# Nanobody against a bacterial DUF302 domain-containing protein

The target is a DUF302 domain-containing protein from Bacteria, and the binder is a nanobody.

Target sequence: MRKQVSGKYDEVLAKIPELLKGEGFGVLTRIDVTATVKEKLGVDFRRYQILGACNPKLAHQALTYEVGLGVMLPCNVAVWEDDAGKVIVSAVDPLQTIASQDPNLEPIARQVREKLSRVLAQL

Starting nanobody, the first baseline: QVQLQESGGGLVQAGGSLRLSCAASGSTFNIIPMGWYRQAPGKQRELVAVIIFENIYDADSVKGRFTISRDNAKNTVYLQMDSLRPEDTAVYYCNAGKPREIREEYWGQGTQVTVSS

Modelled complex:
Amino acid sequence: MRKQVSGKYDEVLAKIPELLKGEGFGVLTRIDVTATVKEKLGVDFRRYQILGACNPKLAHQALTYEVGLGVMLPCNVAVWEDDAGKVIVSAVDPLQTIASQDPNLEPIARQVREKLSRVLAQL
Amino acid sequence: QVQLQESGGGLVQAGGSLRLSCAASGSTFNIIPMGWYRQAPGKQRELVAVIIFENIYDADSVKGRFTISRDNAKNTVYLQMDSLRPEDTAVYYCNAGKPREIREEYWGQGTQVTVSS
């Protein structure tokens, strides 16, 4: 799920955790890809961050049912600037990841997708 | 192992209601996802509804008309079917899913639902 967002990169990036909190998600991980690539490889890269968002109740239920789902968690939200200077936000679609081959996860995955879609709609 | 027995099927007029029951025997019922599927003649089996913990999904074709629920004390899952239509005519199967590391699913024998005009 992808959206081009109006506004400056730093302003959009700061807004996302508050919108996620409104839907019951905490940001558990942050990867500053720009800084990591510069530090590890000495290479300039577009502004890019990955936020690992977690809804604790839904994540606990999913992992209780299928412990191996941890390879697909937390829910990643990526934020970057494109070549034209536009800010892009992309959130995982859990129907394509955690529920892709298991209909029993549809109820949980649909709730997560609806919540993340509402976050994107407010950007 | 889980054994599933459906009941509550039958013949009903369009606009009517039926309640399907699926009694489960075996292990920990409350953490196992339970679902209803249906298969009309000449069609592939399709998901109707599934419940895992308190989370429910129902297919678009039945949304607002069918309700899945369960009673953990009775080890029973239900499908309340309201505003029935002739296109709901099918064999309805109860399903108990299990964690992916144990790949076995459990299915009931099915109960026929026939909706007449």

Every structure and every binding outcome on this page was computed; none was measured. Residues are counted straight along each chain, not by an antibody numbering scheme.

## CDR3 beside target Tyr65

The first candidate carried a single mutation, K98I. Given K98I, the variant was expected to fall far short of the baseline in binding the target, so the baseline stayed as it was. Lys98 sits in CDR3, and in the baseline its backbone hydrogen-bonded to target Tyr65. Its side chain had no listed contact of its own. With isoleucine there, the prediction did not settle on a reliable arrangement of the complex, so no new contacts could be read. The mutation swapped a charged side chain for a greasy one, but the contacts alone do not explain why that should cost so much.

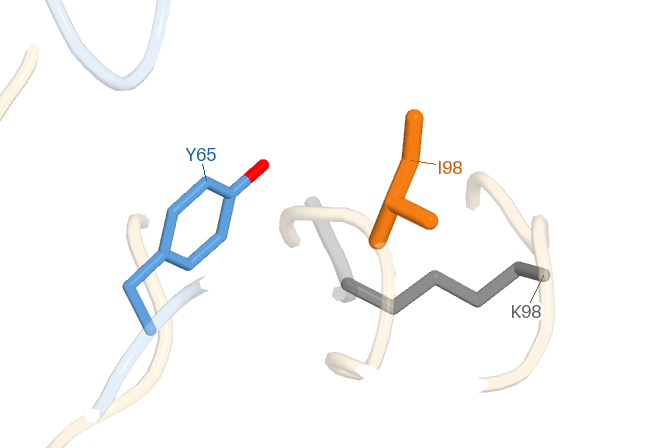
K98I in close-up, with the old side chain in gray, the new one in orange and target Tyr65 in blue, the variant laid onto the earlier design's pose. Here and below, any dashes link polar atoms that lie close in one sampled model; the text goes by what most predictions agree on, which may be fewer bonds.

## CDR2 along the target helices

The next candidate carried V50A, in CDR2. Under V50A, binding to the target was predicted to be much worse, and the baseline was kept. Val50 had packed on target Pro107, a small greasy contact between two nonpolar residues. Alanine is also nonpolar but shorter, and the modelled complex lost its well-defined placement. A likely reason is that alanine offered too little surface to Pro107.

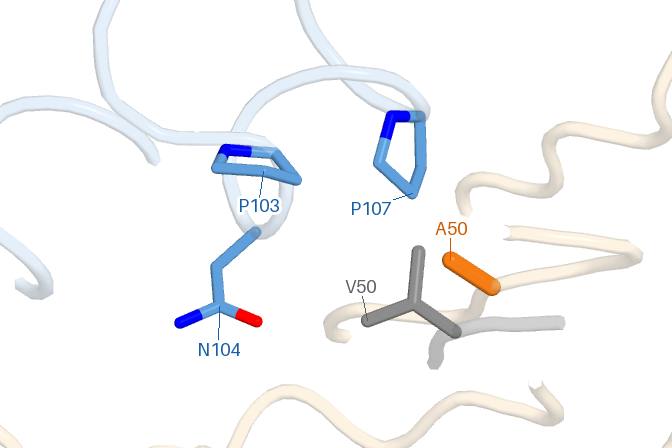
V50A in close-up, with target Pro103, Asn104 and Pro107.

Two mutations came together in the following candidate: Y57R in CDR2 and G97L in CDR3. For the binder in complex with the target, the Y57R and G97L variant was predicted to be a strongly affinity-reducing change, and it was not carried forward. In the baseline, Tyr57 packed on target Glu106, Pro107 and Arg110, while Gly97 only grazed Asn104. No dependable pose came out for the pair, so neither new side chain could be placed. Arginine at 57 would bring a positive charge towards target Arg110, which may have hurt, but Glu106 is also nearby and could have favored it. The leucine at 97 may share the blame.

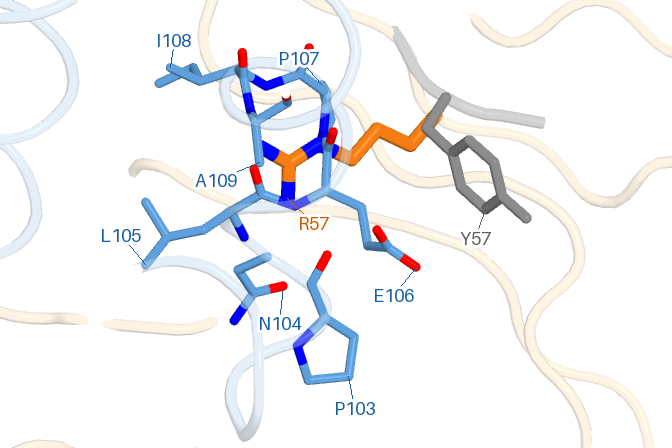
Y57R in close-up, with target Pro103, Asn104, Leu105, Glu106, Pro107, Ile108 and Ala109, the variant laid onto the earlier design's pose.

E54Y was tried next, again in CDR2. Entry for E54Y, predicted outcome: a large loss of affinity. The baseline did not change. Glu54 had formed a salt bridge with target Lys57 and a hydrogen bond to target Gln61. Tyrosine carries no negative charge, so it could not replace the salt bridge, and this is the probable source of the loss. The predicted complex was too uncertain to show what the tyrosine did instead.

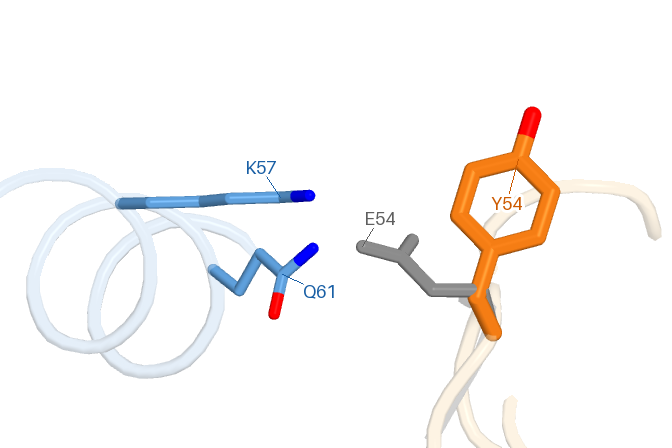
E54Y in close-up, with target Lys57 and Gln61, the variant laid onto the earlier design's pose.

## CDR1 at the edge of the interface

The next candidate changed CDR1 alone, with F29S. The F29S change seemed to help in the computed comparison, by a plain margin, and it became the new baseline. Position 29 had no steady contact with the target either as phenylalanine or as serine. The differences appeared elsewhere: binder Ile32 now packed on target Thr64 and Tyr65, and binder Tyr37 gained a hydrogen bond to target Asn104. Replacing a large greasy residue with a small polar one may have let CDR1 settle differently, but the contacts do not show how.

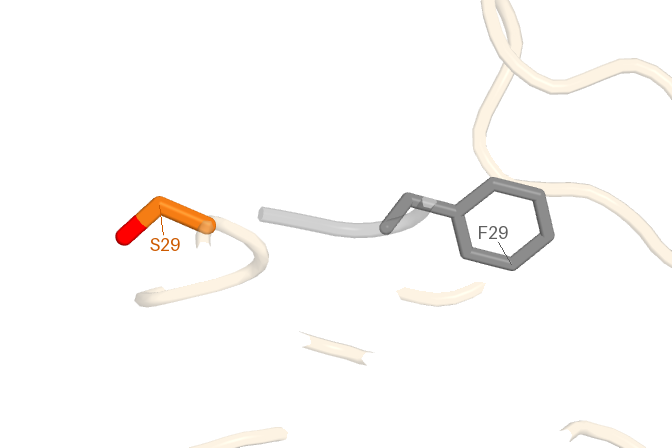
F29S in close-up, the old binder laid onto the new pose, with no target residue close enough to be drawn.

## CDR2 and CDR3 together

Three mutations were then combined on the F29S baseline: N55T and I56Y in CDR2, and R100F in CDR3. Given N55T, I56Y and R100F, the variant was expected to fall far short of the baseline in binding the target, and it was dropped. Asn55 had hydrogen-bonded to target Gln61 and Gln111 while packing on Pro107 and Ile108. Ile56 made only slight contact with Pro107. Arg100 paired with target Glu66 through a salt bridge, packed on Glu66 and Val67, and shared a backbone-to-backbone hydrogen bond with Tyr65. The new interface could not be modelled reliably. Phenylalanine cannot replace arginine's charge opposite Glu66, which is one plausible cost, though the three mutations cannot be separated.

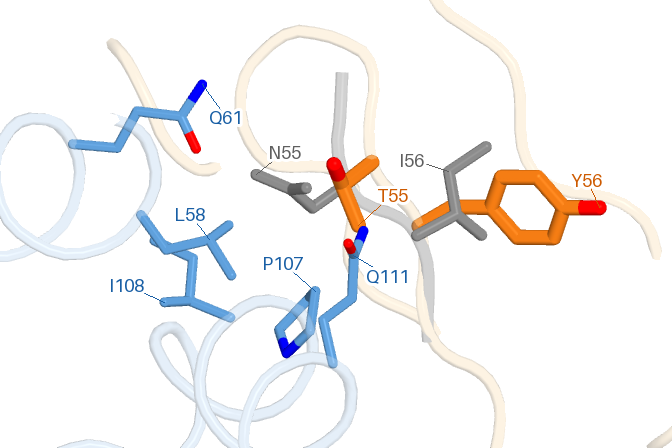
N55T and I56Y in close-up, with target Leu58, Gln61, Pro107, Ile108 and Gln111, the variant laid onto the earlier design's pose.

## The surface around Tyr65, Asp102 and Asn104

The next candidate placed leucine at three positions: P33L in CDR1, V50L in CDR2 and R103L in CDR3. Under P33L, V50L and R103L, binding to the target was predicted to be far worse, so the F29S design remained the baseline. Pro33 had packed on target Tyr65 and Asn104, Val50 on Asn104 and Pro107, and Arg103 had formed a salt bridge with target Asp102. None of the three leucines could be placed with any certainty. Loss of the positive charge opposite Asp102 probably contributed, but the bulkier residue at 50 and the change at 33 may have done as much.

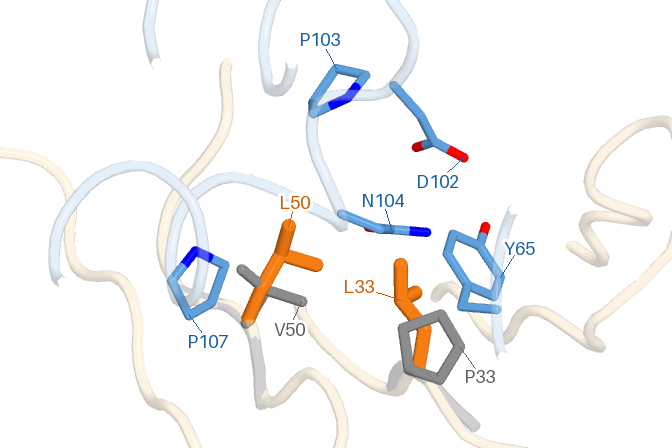
P33L and V50L in close-up, with target Tyr65, Asp102, Pro103, Asn104 and Pro107, the variant laid onto the earlier design's pose.

F53R in CDR2 and R103F in CDR3 were tested as a pair. For the binder in complex with the target, the F53R and R103F variant was predicted to be an affinity-reducing change, and a large one; the baseline held. Phe53 had packed on target Gln61 and Thr64, and Arg103 had paired with Asp102. The mutations put a charged side chain where an aromatic one had been, and an aromatic one where a charge had been. Losing the salt bridge is the simplest explanation, but no trustworthy new pose was available to confirm it, and F53R may also have contributed.

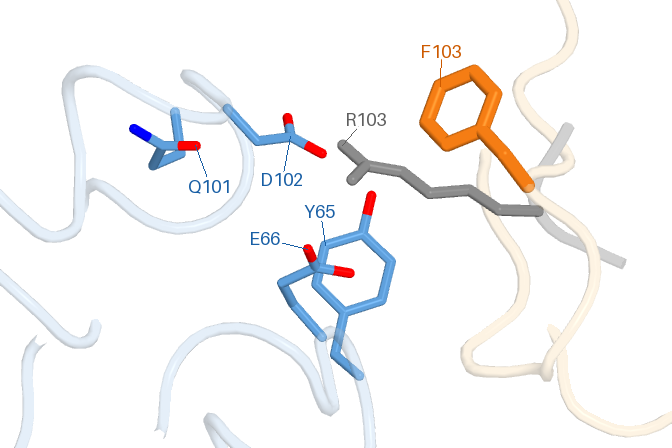
R103F in close-up, with target Tyr65, Glu66, Gln101 and Asp102, the variant laid onto the earlier design's pose.

Another three-part candidate carried P33I in CDR1, F53V in CDR2 and E105N in CDR3. Entry for P33I, F53V and E105N, predicted outcome: a large loss of affinity. It was not carried forward. Pro33 was still packing on Tyr65 and Asn104, and Phe53 on Gln61 and Thr64. Glu105 lay close to target Asp102, which has the same negative charge, so neutral asparagine should have eased some repulsion there. Any such relief was not enough. Valine's smaller surface at 53 may have cost packing, but the model gave no firm interface from which to judge.

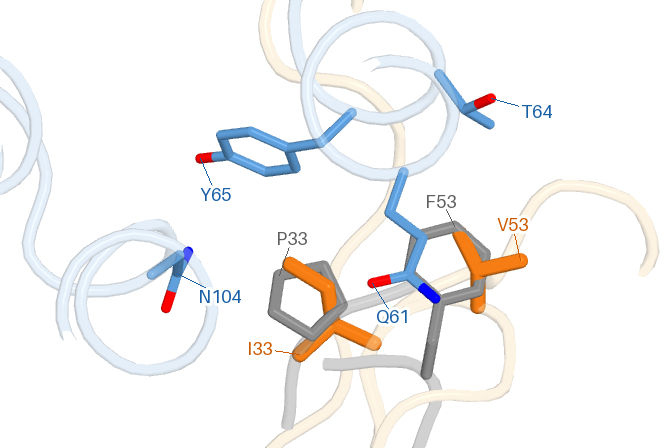
P33I and F53V in close-up, with target Gln61, Thr64, Tyr65 and Asn104.

The same two packing positions were changed again, this time with P33K and F53T. The P33K and F53T change seemed to hurt badly in the prediction, and the baseline stayed in place. Lysine brought a long charged chain to the position that had packed on Tyr65 and Asn104, while threonine was smaller than phenylalanine and lacked its aromatic ring beside Gln61 and Thr64. Reduced nonpolar packing is a reasonable inference. The new contacts were again unresolved, and the two effects cannot be told apart.

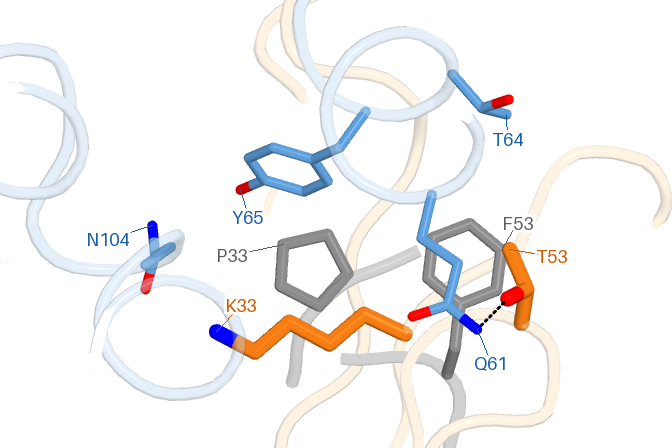
P33K and F53T in close-up, with target Gln61, Thr64, Tyr65 and Asn104.

## Position 57 facing Glu106 and Arg110

The next candidate returned to positions 57 and 97, with Y57D in CDR2 and G97N in CDR3. Given Y57D and G97N, the variant was expected to surpass the baseline in binding the target by a plain margin, and it became the new baseline. Asp57 kept the packing on target Glu106, Pro107 and Arg110 and added a salt bridge with Arg110, although it also sat near the like-charged Glu106. Asn97 made only slight contact with Tyr65 and Asn104. Arg100 gained packing on Tyr65, while hydrogen bonds from binder Tyr37 and Asn95 to Asn104 disappeared, as did the close approach of Glu105 to Asp102. The new salt bridge may have helped, but the pair was never split.

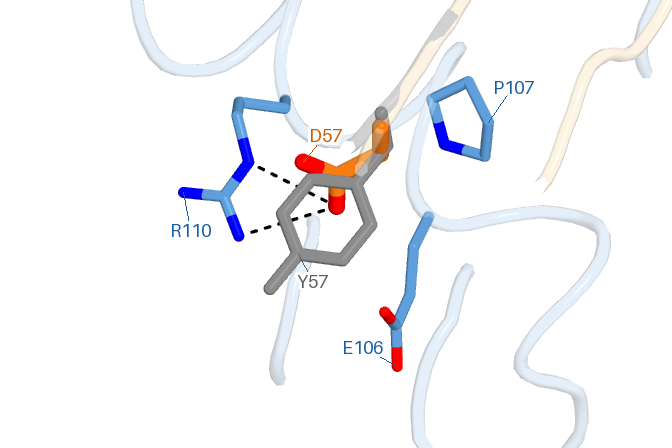
Y57D in close-up, with target Glu106, Pro107 and Arg110.

Three mutations followed on that design: I32L in CDR1, with I52L and D57A in CDR2. Under I32L, I52L and D57A, binding to the target was predicted to be better, again by a plain margin, and this design was carried forward. Leu32 kept the packing on target Thr64 and Tyr65, and Leu52 kept its packing on Tyr65, Pro107 and Ile108. Ala57 gave up the salt bridge with Arg110 but also the like-charge approach to Glu106, and it still packed on Glu106, Pro107 and Arg110. Asn55 gained packing on Gln111. Relief from the repulsion at Glu106 may have offset the lost salt bridge; which mutation mattered most is unknown.

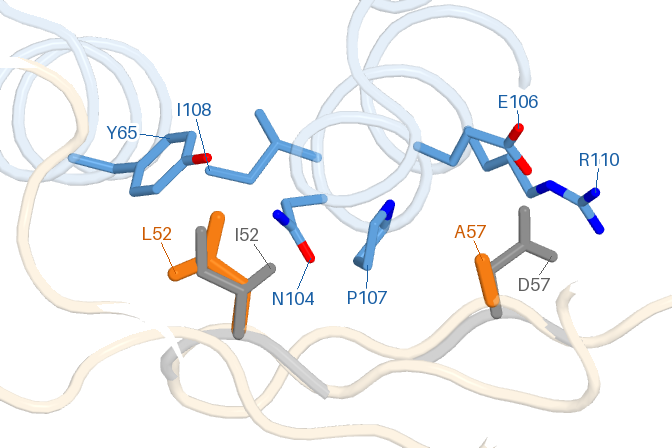
I52L and D57A in close-up, with target Tyr65, Asn104, Glu106, Pro107, Ile108 and Arg110.

L32V in CDR1, A57Y in CDR2 and E101G in CDR3 formed the next candidate. For the binder in complex with the target, the L32V, A57Y and E101G variant was predicted to be a strongly affinity-reducing change, leaving the baseline untouched. Here the new contacts could be read. Val32 lost its steady contact with Thr64 and Tyr65, and Gly101 lost the slight touches Glu101 had made on Tyr65 and Val67. Tyr57 packed on the same three residues as Ala57. Elsewhere, Leu52 reached target Leu105, and Asn55 exchanged its packing on Gln111 for a hydrogen bond. The shorter valine probably explains the lost packing at 32, but not necessarily the whole drop.

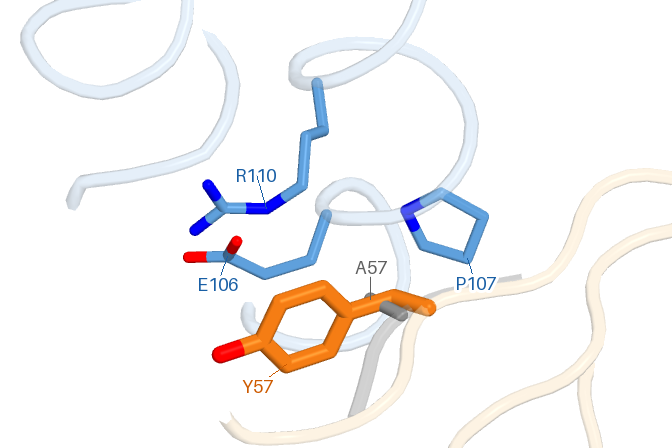
A57Y in close-up, with target Glu106, Pro107 and Arg110.

## Return to the CDR1 and CDR2 core

The next candidate combined L32M and P33V in CDR1 with E54T in CDR2. Entry for L32M, P33V and E54T, predicted outcome: a large loss of affinity. The baseline was unchanged. Leu32 had packed on Thr64 and Tyr65, Pro33 on Tyr65 and Asn104, and Glu54 had held Lys57 by a salt bridge and Gln61 by a hydrogen bond. Threonine has no charge to offer Lys57, a likely part of the loss. The other two mutations may have added to it, and the model could not place the altered interface securely.

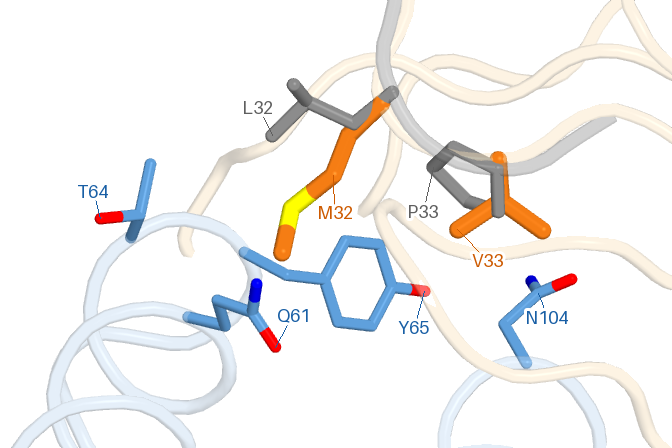
L32M and P33V in close-up, with target Gln61, Thr64, Tyr65 and Asn104, the variant laid onto the earlier design's pose.

I56R came next as a single mutation in CDR2. The I56R change seemed to hurt, with a large predicted drop, and it was set aside. Ile56 had made only slight contact with target Pro107, so little direct binding surface was at stake. Arginine is longer and charged, and may simply have been poorly tolerated beside a nonpolar residue. With no settled pose, that remains a guess.

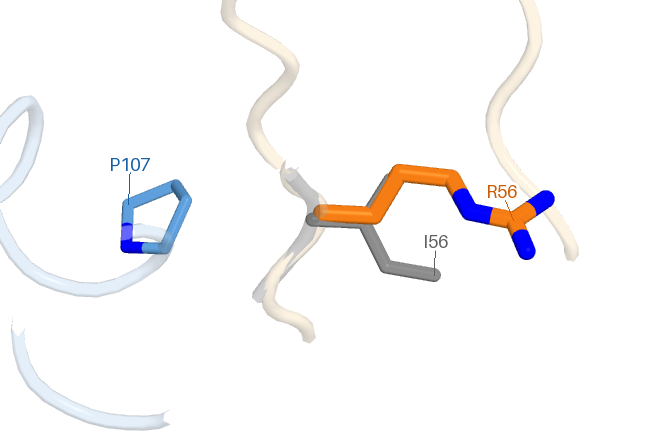
I56R in close-up, with target Pro107, the variant laid onto the earlier design's pose.

L52F in CDR2 and R100K in CDR3 were then tried together. Given L52F and R100K, the variant was expected to fall far short of the baseline in binding the target, and it was not adopted. Phe52 still packed on Tyr65, Pro107 and Ile108. Lys100 kept the backbone hydrogen bond with Tyr65 and the salt bridge with Asp102, but lost the one with Glu66 and the packing on Asp102. Nearby, Phe53 lost packing on Thr64, Asn55 on Ile108 and Ala57 on Arg110. The larger ring at 52 may have disturbed its neighbors, though the weaker charge pairing at 100 could matter equally.

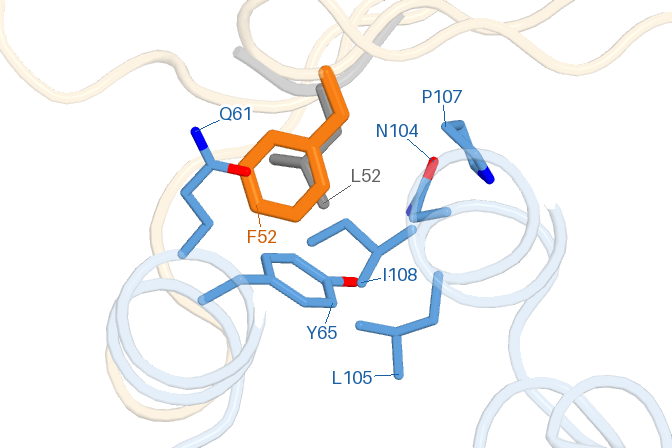
L52F in close-up, with target Gln61, Tyr65, Asn104, Leu105, Pro107 and Ile108.

## The best design

The best design overall was the one carrying F29S, I32L, I52L, Y57A and G97N relative to the start. Its predicted binding was far better than that of the starting nanobody.

Final nanobody: QVQLQESGGGLVQAGGSLRLSCAASGSTSNILPMGWYRQAPGKQRELVAVILFENIADADSVKGRFTISRDNAKNTVYLQMDSLRPEDTAVYYCNANKPREIREEYWGQGTQVTVSS

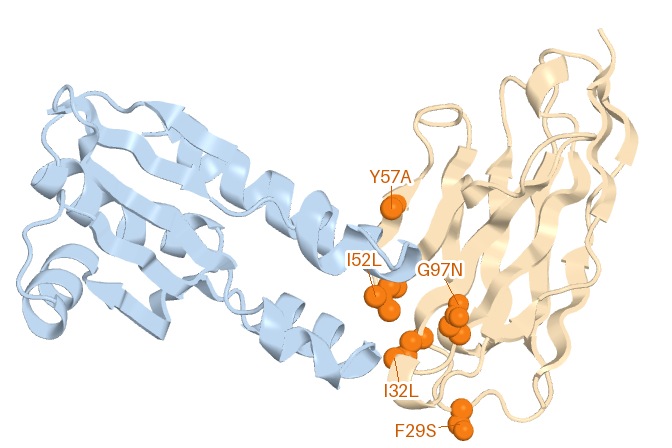
The whole final complex, with the target in pale blue, the binder in pale orange and the side chains that differ from the start as orange spheres.

## What this target wants from a binder

The predictions favor a nonpolar core from CDR1 and CDR2 set against target Tyr65, Pro107 and Ile108. Leucine suited positions 32 and 52 in the best design, proline was kept at 33, and valine at 50. Alanine at 50 failed on its own; leucine there failed only in company. Every replacement tried at 33 fared badly, but always alongside other mutations. Phenylalanine at 53 is the safer choice beside Gln61 and Thr64, with the same reservation.

Around that core, the predictions favor charges that match the target. A negative side chain at 54 suits Lys57, and its loss was costly even as a single mutation. Arginine at 100 suits Glu66 and Asp102, although both replacements there were tested in combinations. Asparagine at 55 offers both polar contact and packing, but its one replacement was never isolated.

Position 57 was more adaptable. Aspartate and then alanine appeared in improved designs, so a small side chain can serve there without a salt bridge to Arg110. The results advise against arginine at 56 and isoleucine at 98, even though neither original side chain made much direct contact. The gain from F29S carries a similar lesson: a residue away from the target can still affect predicted binding, for reasons the contacts may not reveal.